The target is a thioredoxin-like fold domain-containing protein from Archaea.

Target sequence: MKISVEVFVSQPSCSGGRMLKKRIKKIEEKYGDKIEIETHEGTDEKTKEYGIDVSPAIVIDKDIRILGLAPSMETLENALKEAGL

Starting minibinder sequence: SRLARQAARYARRAQRLLTAANRVGGNSPRERELQKRLDRVDQERASGVDPRLVAEARRVAADLRQLLRELRAA

A model of the two together, with the target as the first chain:
């Protein structure tokens, strides 16, 4: 079962959103078939559903939220481990 | 090394506490500040761990535990 990774960035993207996308690409390269990535640009229904009012943001496994920063690779890996990676 | 293992354990505890706080409370400025402190601990421990970093990791976990208690009491 793949771990869900939902990425939320503003439209237009700021530096934080670009950095998050860059780090998520590296995570995808490293963990490929173990994660499923969905990127949301601008405010959409999912942004509203999660109550996300800051950018960038990431929601892992529908549960673990990291809001208002592009987390380091180390923090991303710790969060994925909490989700069962 | 022993210091590296200690810092990693506190960082993992802090991440668990932060996840719990997000589930209960959401997105407060204090929660966001603690997330940033945890992120810095994680970045720094990748480059080497000294006793100062272990102490900071421990304090981040302790501050998150206190935040979680306050959120659950509210």

Every structure and binding outcome described here is a computational prediction, not a measurement.

With p.Glu31Arg, predicted binding weakens sharply. Glu31, on the binder's second helix, has no lasting contact with the target, yet once it becomes arginine the binder cannot be placed on the target reliably. The mutation reverses a charge, but the contacts do not explain so large an effect. The starting design remains the parent sequence, the one on which the next mutation is made.

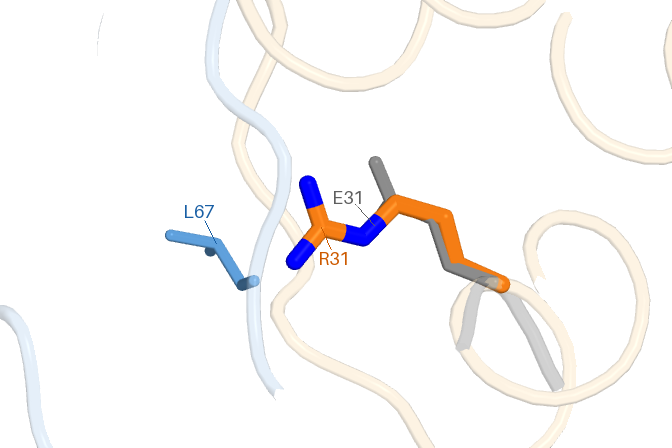
The p.Glu31Arg variant laid onto the parent's pose near target Leu67, with the old side chain gray, the new one orange and the target residue blue. Dashes in these pictures mark polar contacts in a single prediction; only those that persist from model to model count as bonds in the text.

As a result of p.Ala11Leu, computed affinity decreases steeply. Ala11, on the binder's first helix, only grazes target Asn78, and the leucine design has no well-defined binding position. There may be too little room here for a larger side chain, and a hydrophobic one has little to offer a polar asparagine. Ala11 stays.

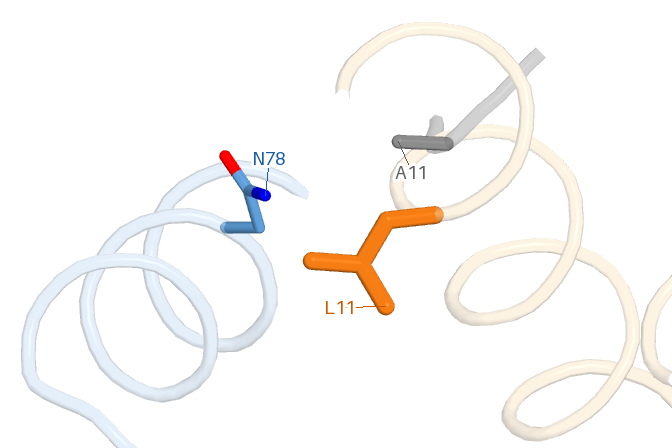
Close-up of p.Ala11Leu beside target Asn78.

The p.Gln15Leu variant shows far better predicted binding. Gln15, on the binder's first helix, makes only faint contact with target Ile64 and Thr75, whereas leucine nestles against Ile64 and Ile66 on a target strand and Ala79 on a target helix. These form a nonpolar patch, which probably suits a hydrocarbon side chain much better than an amide. Elsewhere, binder Arg23 meets target Arg65, binder Arg32 meets target Leu69, and binder Gln35 gains a hydrogen bond to the Leu69 backbone, while binder Asp39 loses one to target Ser72. This design becomes the parent sequence.

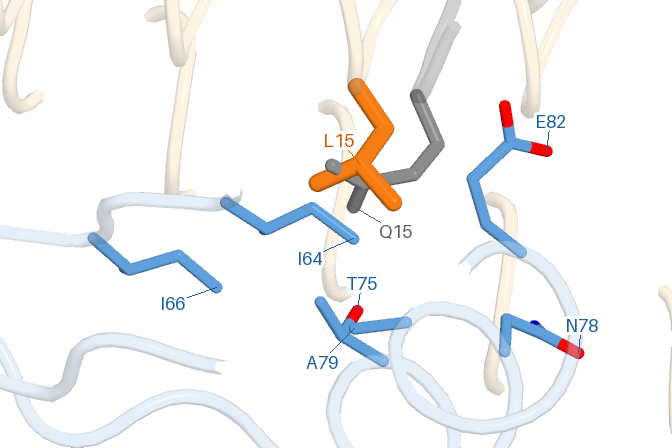
Close-up of p.Gln15Leu among target Ile64, Ile66, Thr75, Asn78, Ala79 and Glu82.

In models of the complex, the p.Asn22Phe variant binds less favorably than the parent sequence. Asn22, on the binder's first helix, lies against target Arg65 and Leu67 and hydrogen-bonds to the Arg65 backbone. Phenylalanine keeps these neighbors and adds target Ile66, and binder Arg16 comes into contact with target Glu82. The ring cannot form the hydrogen bond, however, which suggests that satisfying the strand's backbone is worth more here than extra packing. Asn22 is kept.

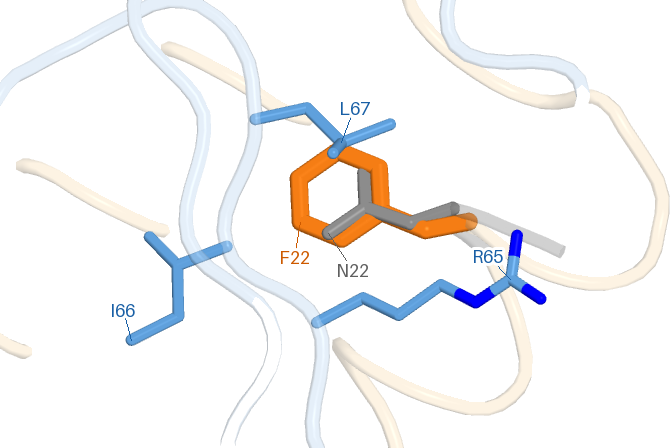
Close-up of p.Asn22Phe with target Arg65, Ile66 and Leu67.

With p.Arg23Pro, modelled binding weakens greatly. Arg23, on the binder's first helix, forms a salt bridge with target Asp63 and a hydrogen bond to its backbone, and it rests against target Arg65 despite their like charges. With proline, no dependable complex emerges. Proline cannot replace those polar contacts and, lacking a backbone amide hydrogen, may also disturb the helix. The mutation is dropped.

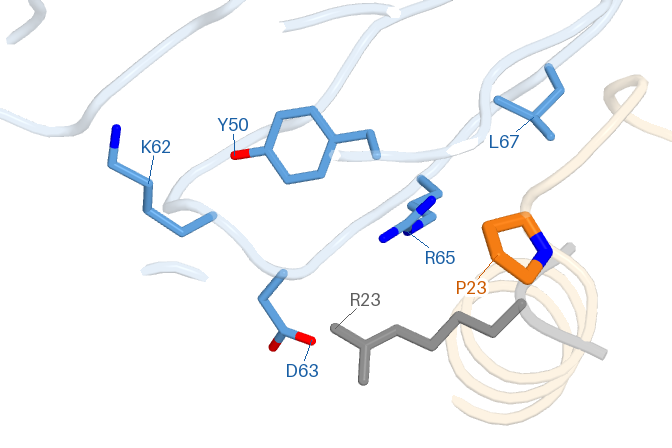
The p.Arg23Pro variant laid onto the parent's pose, with target Tyr50, Lys62, Asp63, Arg65 and Leu67.

As a result of p.Asp39Gly, predicted affinity decreases by a wide margin. Asp39, on the binder's second helix, sits against the target's loop residues Pro71 and Ser72 and hydrogen-bonds to Thr75. Glycine merely brushes target Leu69, and the binder adopts a different pose. The aspartate probably helps fix the binder's position, and glycine's flexibility may add to the cost of removing it. The parent sequence keeps Asp39.

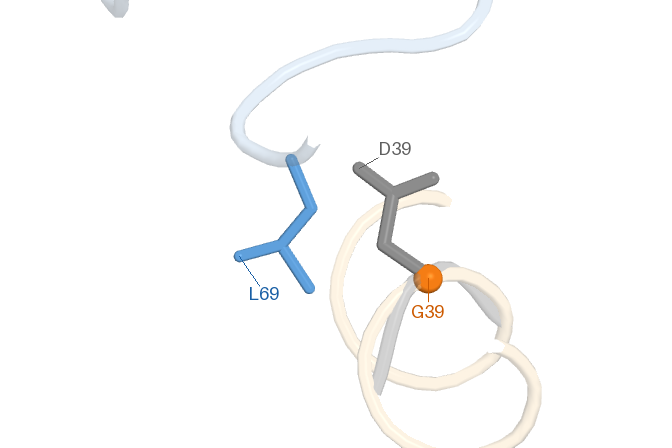
Close-up of p.Asp39Gly near target Leu69, with the old binder laid onto the new pose.

The p.Gln35Lys variant shows much poorer computed binding. Gln35, on the binder's second helix, contacts target Ile66 and Leu69 and hydrogen-bonds to the Leu69 backbone. Lysine still touches Leu69, but it leaves Ile66 and bonds to the backbone of target Leu67 instead. Binder Arg32 and Lys36 lose their hold on Leu69, and new contacts from binder Leu15 to target Asn78 and from binder Asp39 to target Ser72 do not compensate. A long, charged side chain may be hard to accommodate against this nonpolar surface, and it is not carried forward.

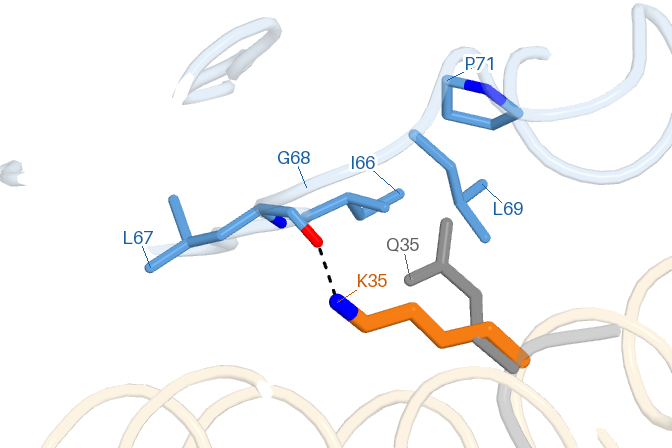
Close-up of p.Gln35Lys with target Ile66, Leu67, Gly68, Leu69 and Pro71.

In the predicted complex, the p.Asp42Arg variant binds far less favorably than the parent sequence. Asp42, on the binder's second helix, faces a target helix, lying against Glu74 and Thr75 and hydrogen-bonding to Thr75 and Asn78. With arginine, the binder's placement becomes uncertain. Although a positive charge might seem to suit Glu74, arginine is probably too long for this site, and its side chain cannot accept hydrogen bonds as aspartate does. Asp42 is retained.

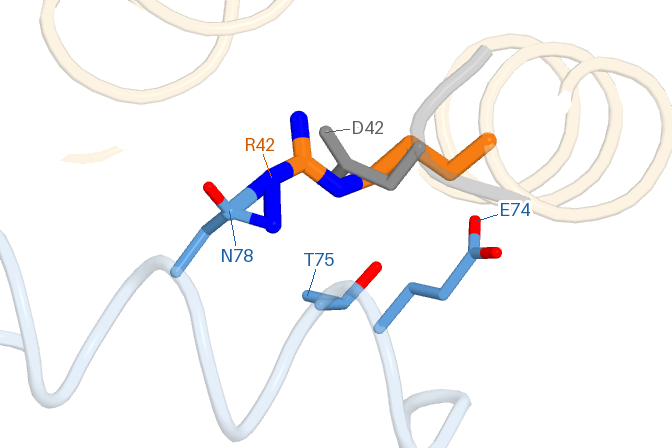
Close-up of p.Asp42Arg with target Glu74, Thr75 and Asn78.

With p.Arg45Ser, predicted binding holds roughly steady. Arg45, on the binder's second helix, only just reaches target Asn78, and serine makes no persistent contact at all. Since a long, charged side chain can give way to a small, neutral one, this position seems to contribute little. With no clear gain, the parent sequence is unchanged.

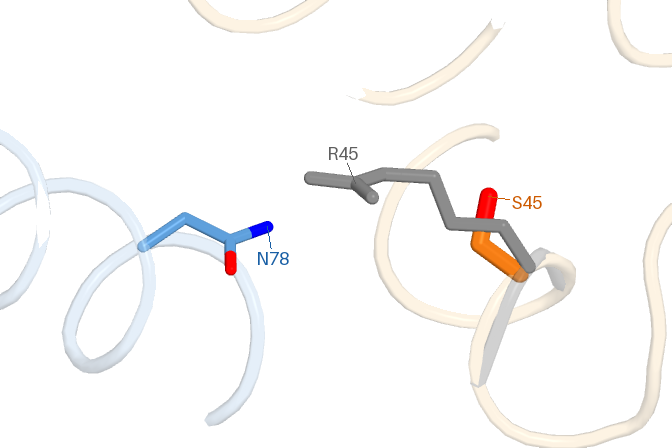
Close-up of p.Arg45Ser near target Asn78.

As a result of p.Arg23Phe, modelled affinity decreases. Phenylalanine on the binder's first helix still leans on target Arg65 and removes the meeting of like charges. It gives up the salt bridge and backbone hydrogen bond to target Asp63, though, and binder Asn22 no longer packs against Arg65. Taken with the proline design, this suggests that the bonds to Asp63 outweigh any repulsion from Arg65. Arg23 stays.

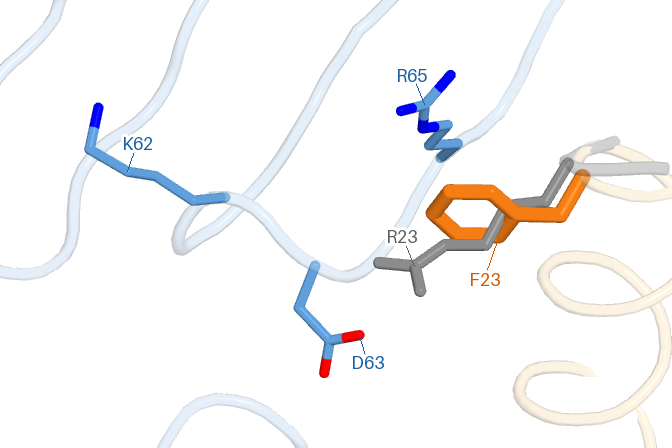
Close-up of p.Arg23Phe with target Lys62, Asp63 and Arg65.

The p.Ala46Leu variant shows far poorer predicted binding. Ala46, on the binder's second helix, skims target Glu74, while leucine presses against it. Binder Leu15, Arg16 and Asn27 also gain contacts, with target Asn78, Glu82 and Leu67 respectively. These additions do not explain the decline, although a bulky nonpolar group beside a carboxylate could be unfavorable. More contact need not mean a better design, and Ala46 is kept.

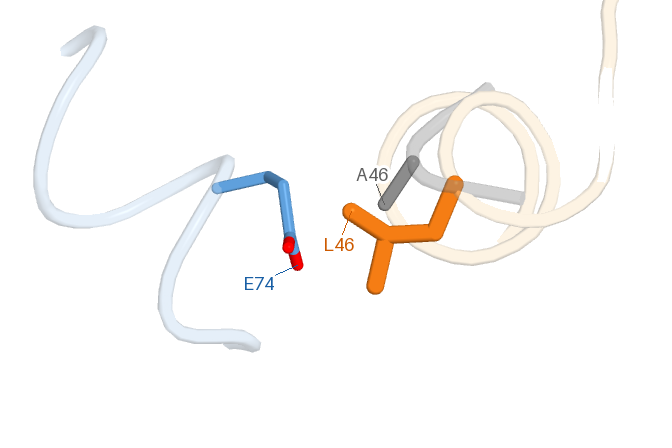
Close-up of p.Ala46Leu beside target Glu74, with the old binder laid onto the new pose.

When modelled with the target, the p.Asp42Thr variant binds much less favorably than the parent sequence. Threonine preserves the second helix's packing against target Glu74 and Thr75 but not the hydrogen bonds to Thr75 and Asn78. Binder Gln35 leaves target Ile66 and moves its hydrogen bond from the backbone of Leu69 to that of Leu67, and binder Arg32 parts from Leu69. Binder Leu15 gains contact with target Glu82, and binder Asp39 a hydrogen bond to target Ser72. Packing alone appears insufficient at position 42, so the aspartate remains.

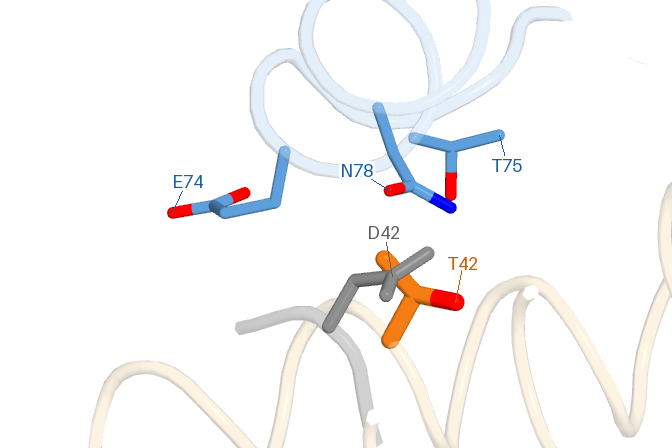
Close-up of p.Asp42Thr with target Glu74, Thr75 and Asn78.

With p.Asn27Asp, computed binding weakens. Asn27 sits in a binder loop and rests on target Val54. Aspartate does the same, and binder Arg16 gains contact with target Glu82, so the contacts offer no clear cause. One possibility is that the new negative charge is repelled by target Asp53, to which Asn27 hydrogen-bonds in the starting design. The mutation is set aside.

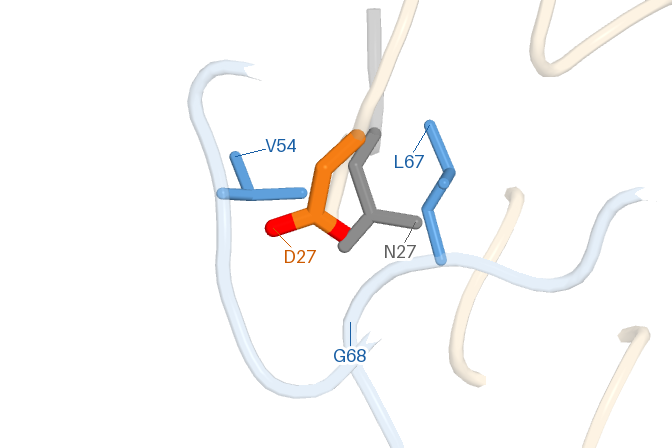
Close-up of p.Asn27Asp with target Val54, Leu67 and Gly68.

As a result of p.Glu31Arg, now made on the parent sequence carrying Leu15, predicted affinity increases. Glutamate at this second-helix position has no regular partner on the target, while arginine lightly touches target Val54 and Leu67. Such faint contacts explain little, though a positive charge may be more welcome near target Asp53. The same mutation fares far worse on the starting design, which differs only at position 15, so its benefit may depend on Leu15 first settling the binder in place. This design becomes the parent sequence.

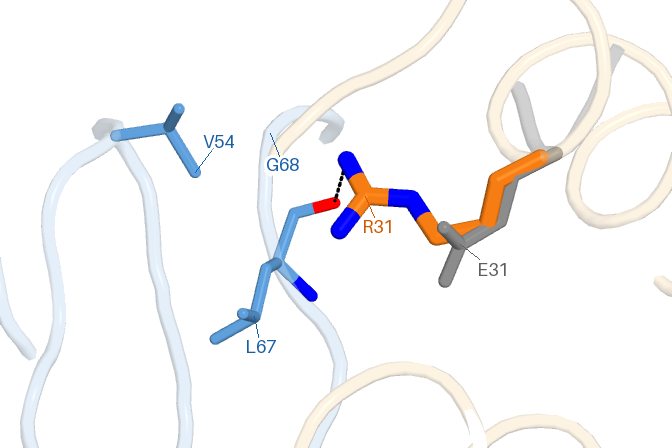
Close-up of p.Glu31Arg with target Val54, Leu67 and Gly68.

The p.Asn27Ser variant shows essentially unchanged predicted binding. Where asparagine in the binder's loop lies against target Val54, the smaller serine scarcely reaches it. That packing therefore seems dispensable, which fits the idea that aspartate's drawback here is its charge. The parent sequence keeps Asn27.

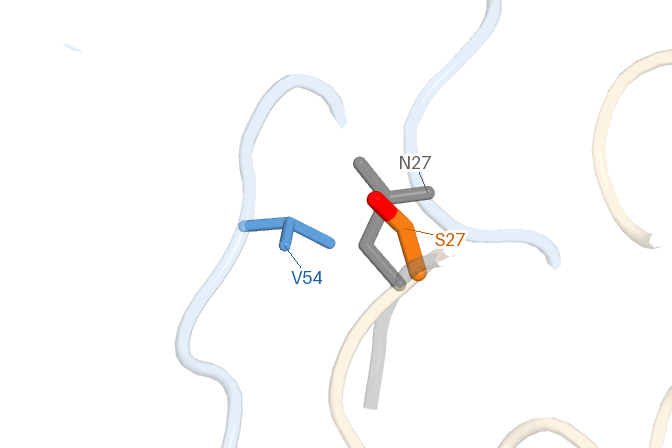
Close-up of p.Asn27Ser beside target Val54.

In models of the complex, the p.Gln35Gly variant binds far more favorably than the parent sequence. The second helix gives up glutamine's packing against target Ile66 and Leu69 and its hydrogen bond to the Leu69 backbone, leaving only a glancing contact with Leu69. The gains lie elsewhere: binder Arg31 forms a salt bridge with target Asp53, and binder Leu15 and Thr19 meet target Glu82 and Arg65. Binder Asn22, Asn27 and Arg32 lose packing with target Arg65, Val54 and Leu69 respectively. Removing the side chain may let the binder seat itself better, a reading consistent with lysine's poor result. This design becomes the parent sequence.

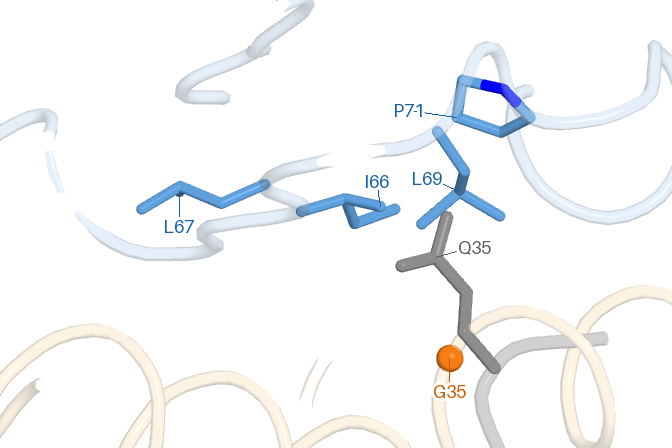
Close-up of p.Gln35Gly with target Ile66, Leu67, Leu69 and Pro71.

With p.Asp42Asn, modelled binding holds about steady. Asparagine reproduces aspartate's contacts from the second helix, lying against target Glu74 and Thr75 and hydrogen-bonding to Thr75 and Asn78. Set beside the arginine and threonine designs, this implies that shape and hydrogen bonding matter here more than negative charge. Asp42 stays in the parent sequence.

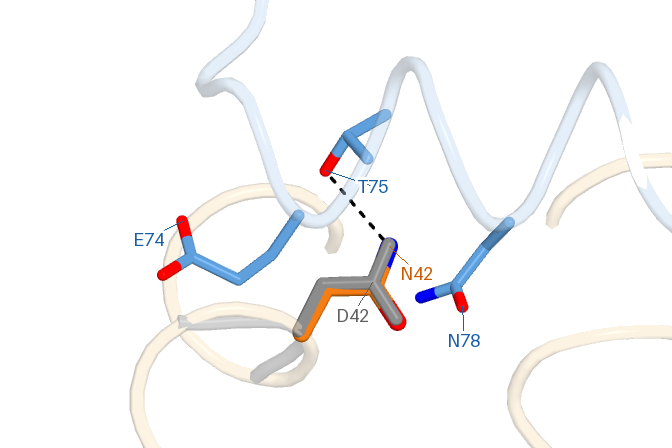
Close-up of p.Asp42Asn with target Glu74, Thr75 and Asn78.

As a result of p.Gln43Ala, computed affinity decreases. Gln43, on the binder's second helix, rests against target Ser72, while alanine only brushes Ser72 and Glu74. Binder Thr19 loses its packing with target Arg65, as does binder Lys36 with target Leu69, although binder Asn22 regains packing with Arg65. Glutamine's reach probably helps steady this end of the interface, and it is retained.

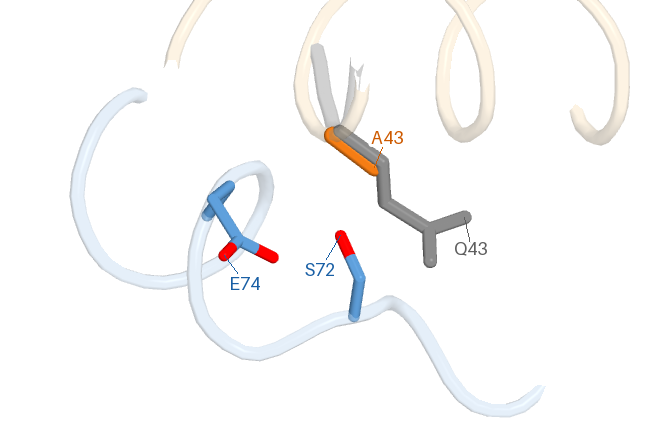
Close-up of p.Gln43Ala with target Ser72 and Glu74.

The best design overall is p.Gln15Leu + p.Glu31Arg + p.Gln35Gly. It is predicted to bind far better than the starting design, and its interface is modelled with confidence.

Final minibinder sequence: SRLARQAARYARRALRLLTAANRVGGNSPRRRELGKRLDRVDQERASGVDPRLVAEARRVAADLRQLLRELRAA

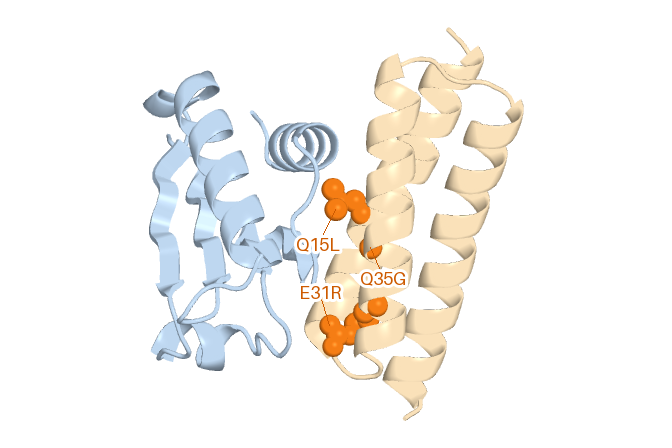
The whole final complex, with the target pale blue, the binder pale orange and the side chains that differ from the start shown as orange spheres.

On the binder's first helix, the predictions favor a hydrophobic anchor with polar support. Leucine at position 15 covers target Ile64, Ile66 and Ala79. Asparagine at 22 hydrogen-bonds to the backbone of target Arg65, and arginine at 23 pairs with target Asp63. Binder Thr19 also bonds to the Arg65 backbone, and binder Arg12 and Arg16 engage target Glu82, though no mutation tests these positions.

On the second helix, the predictions favor arginine at 31 to pair with target Asp53, provided Leu15 is present, and glycine at 35, opposite target Leu69. They also favor aspartate at 39 for hydrogen bonds to target Ser72 and Thr75, aspartate or asparagine at 42 for those to target Thr75 and Asn78, and glutamine at 43 to reach Ser72. Serine is tolerated at binder positions 27 and 45. The predictions disfavor leucine in place of the small alanines at 11 and 46, lysine at 35, a negative charge at 27, and replacements at 22, 23, 39 or 42 that sacrifice hydrogen bonds, even when packing is preserved.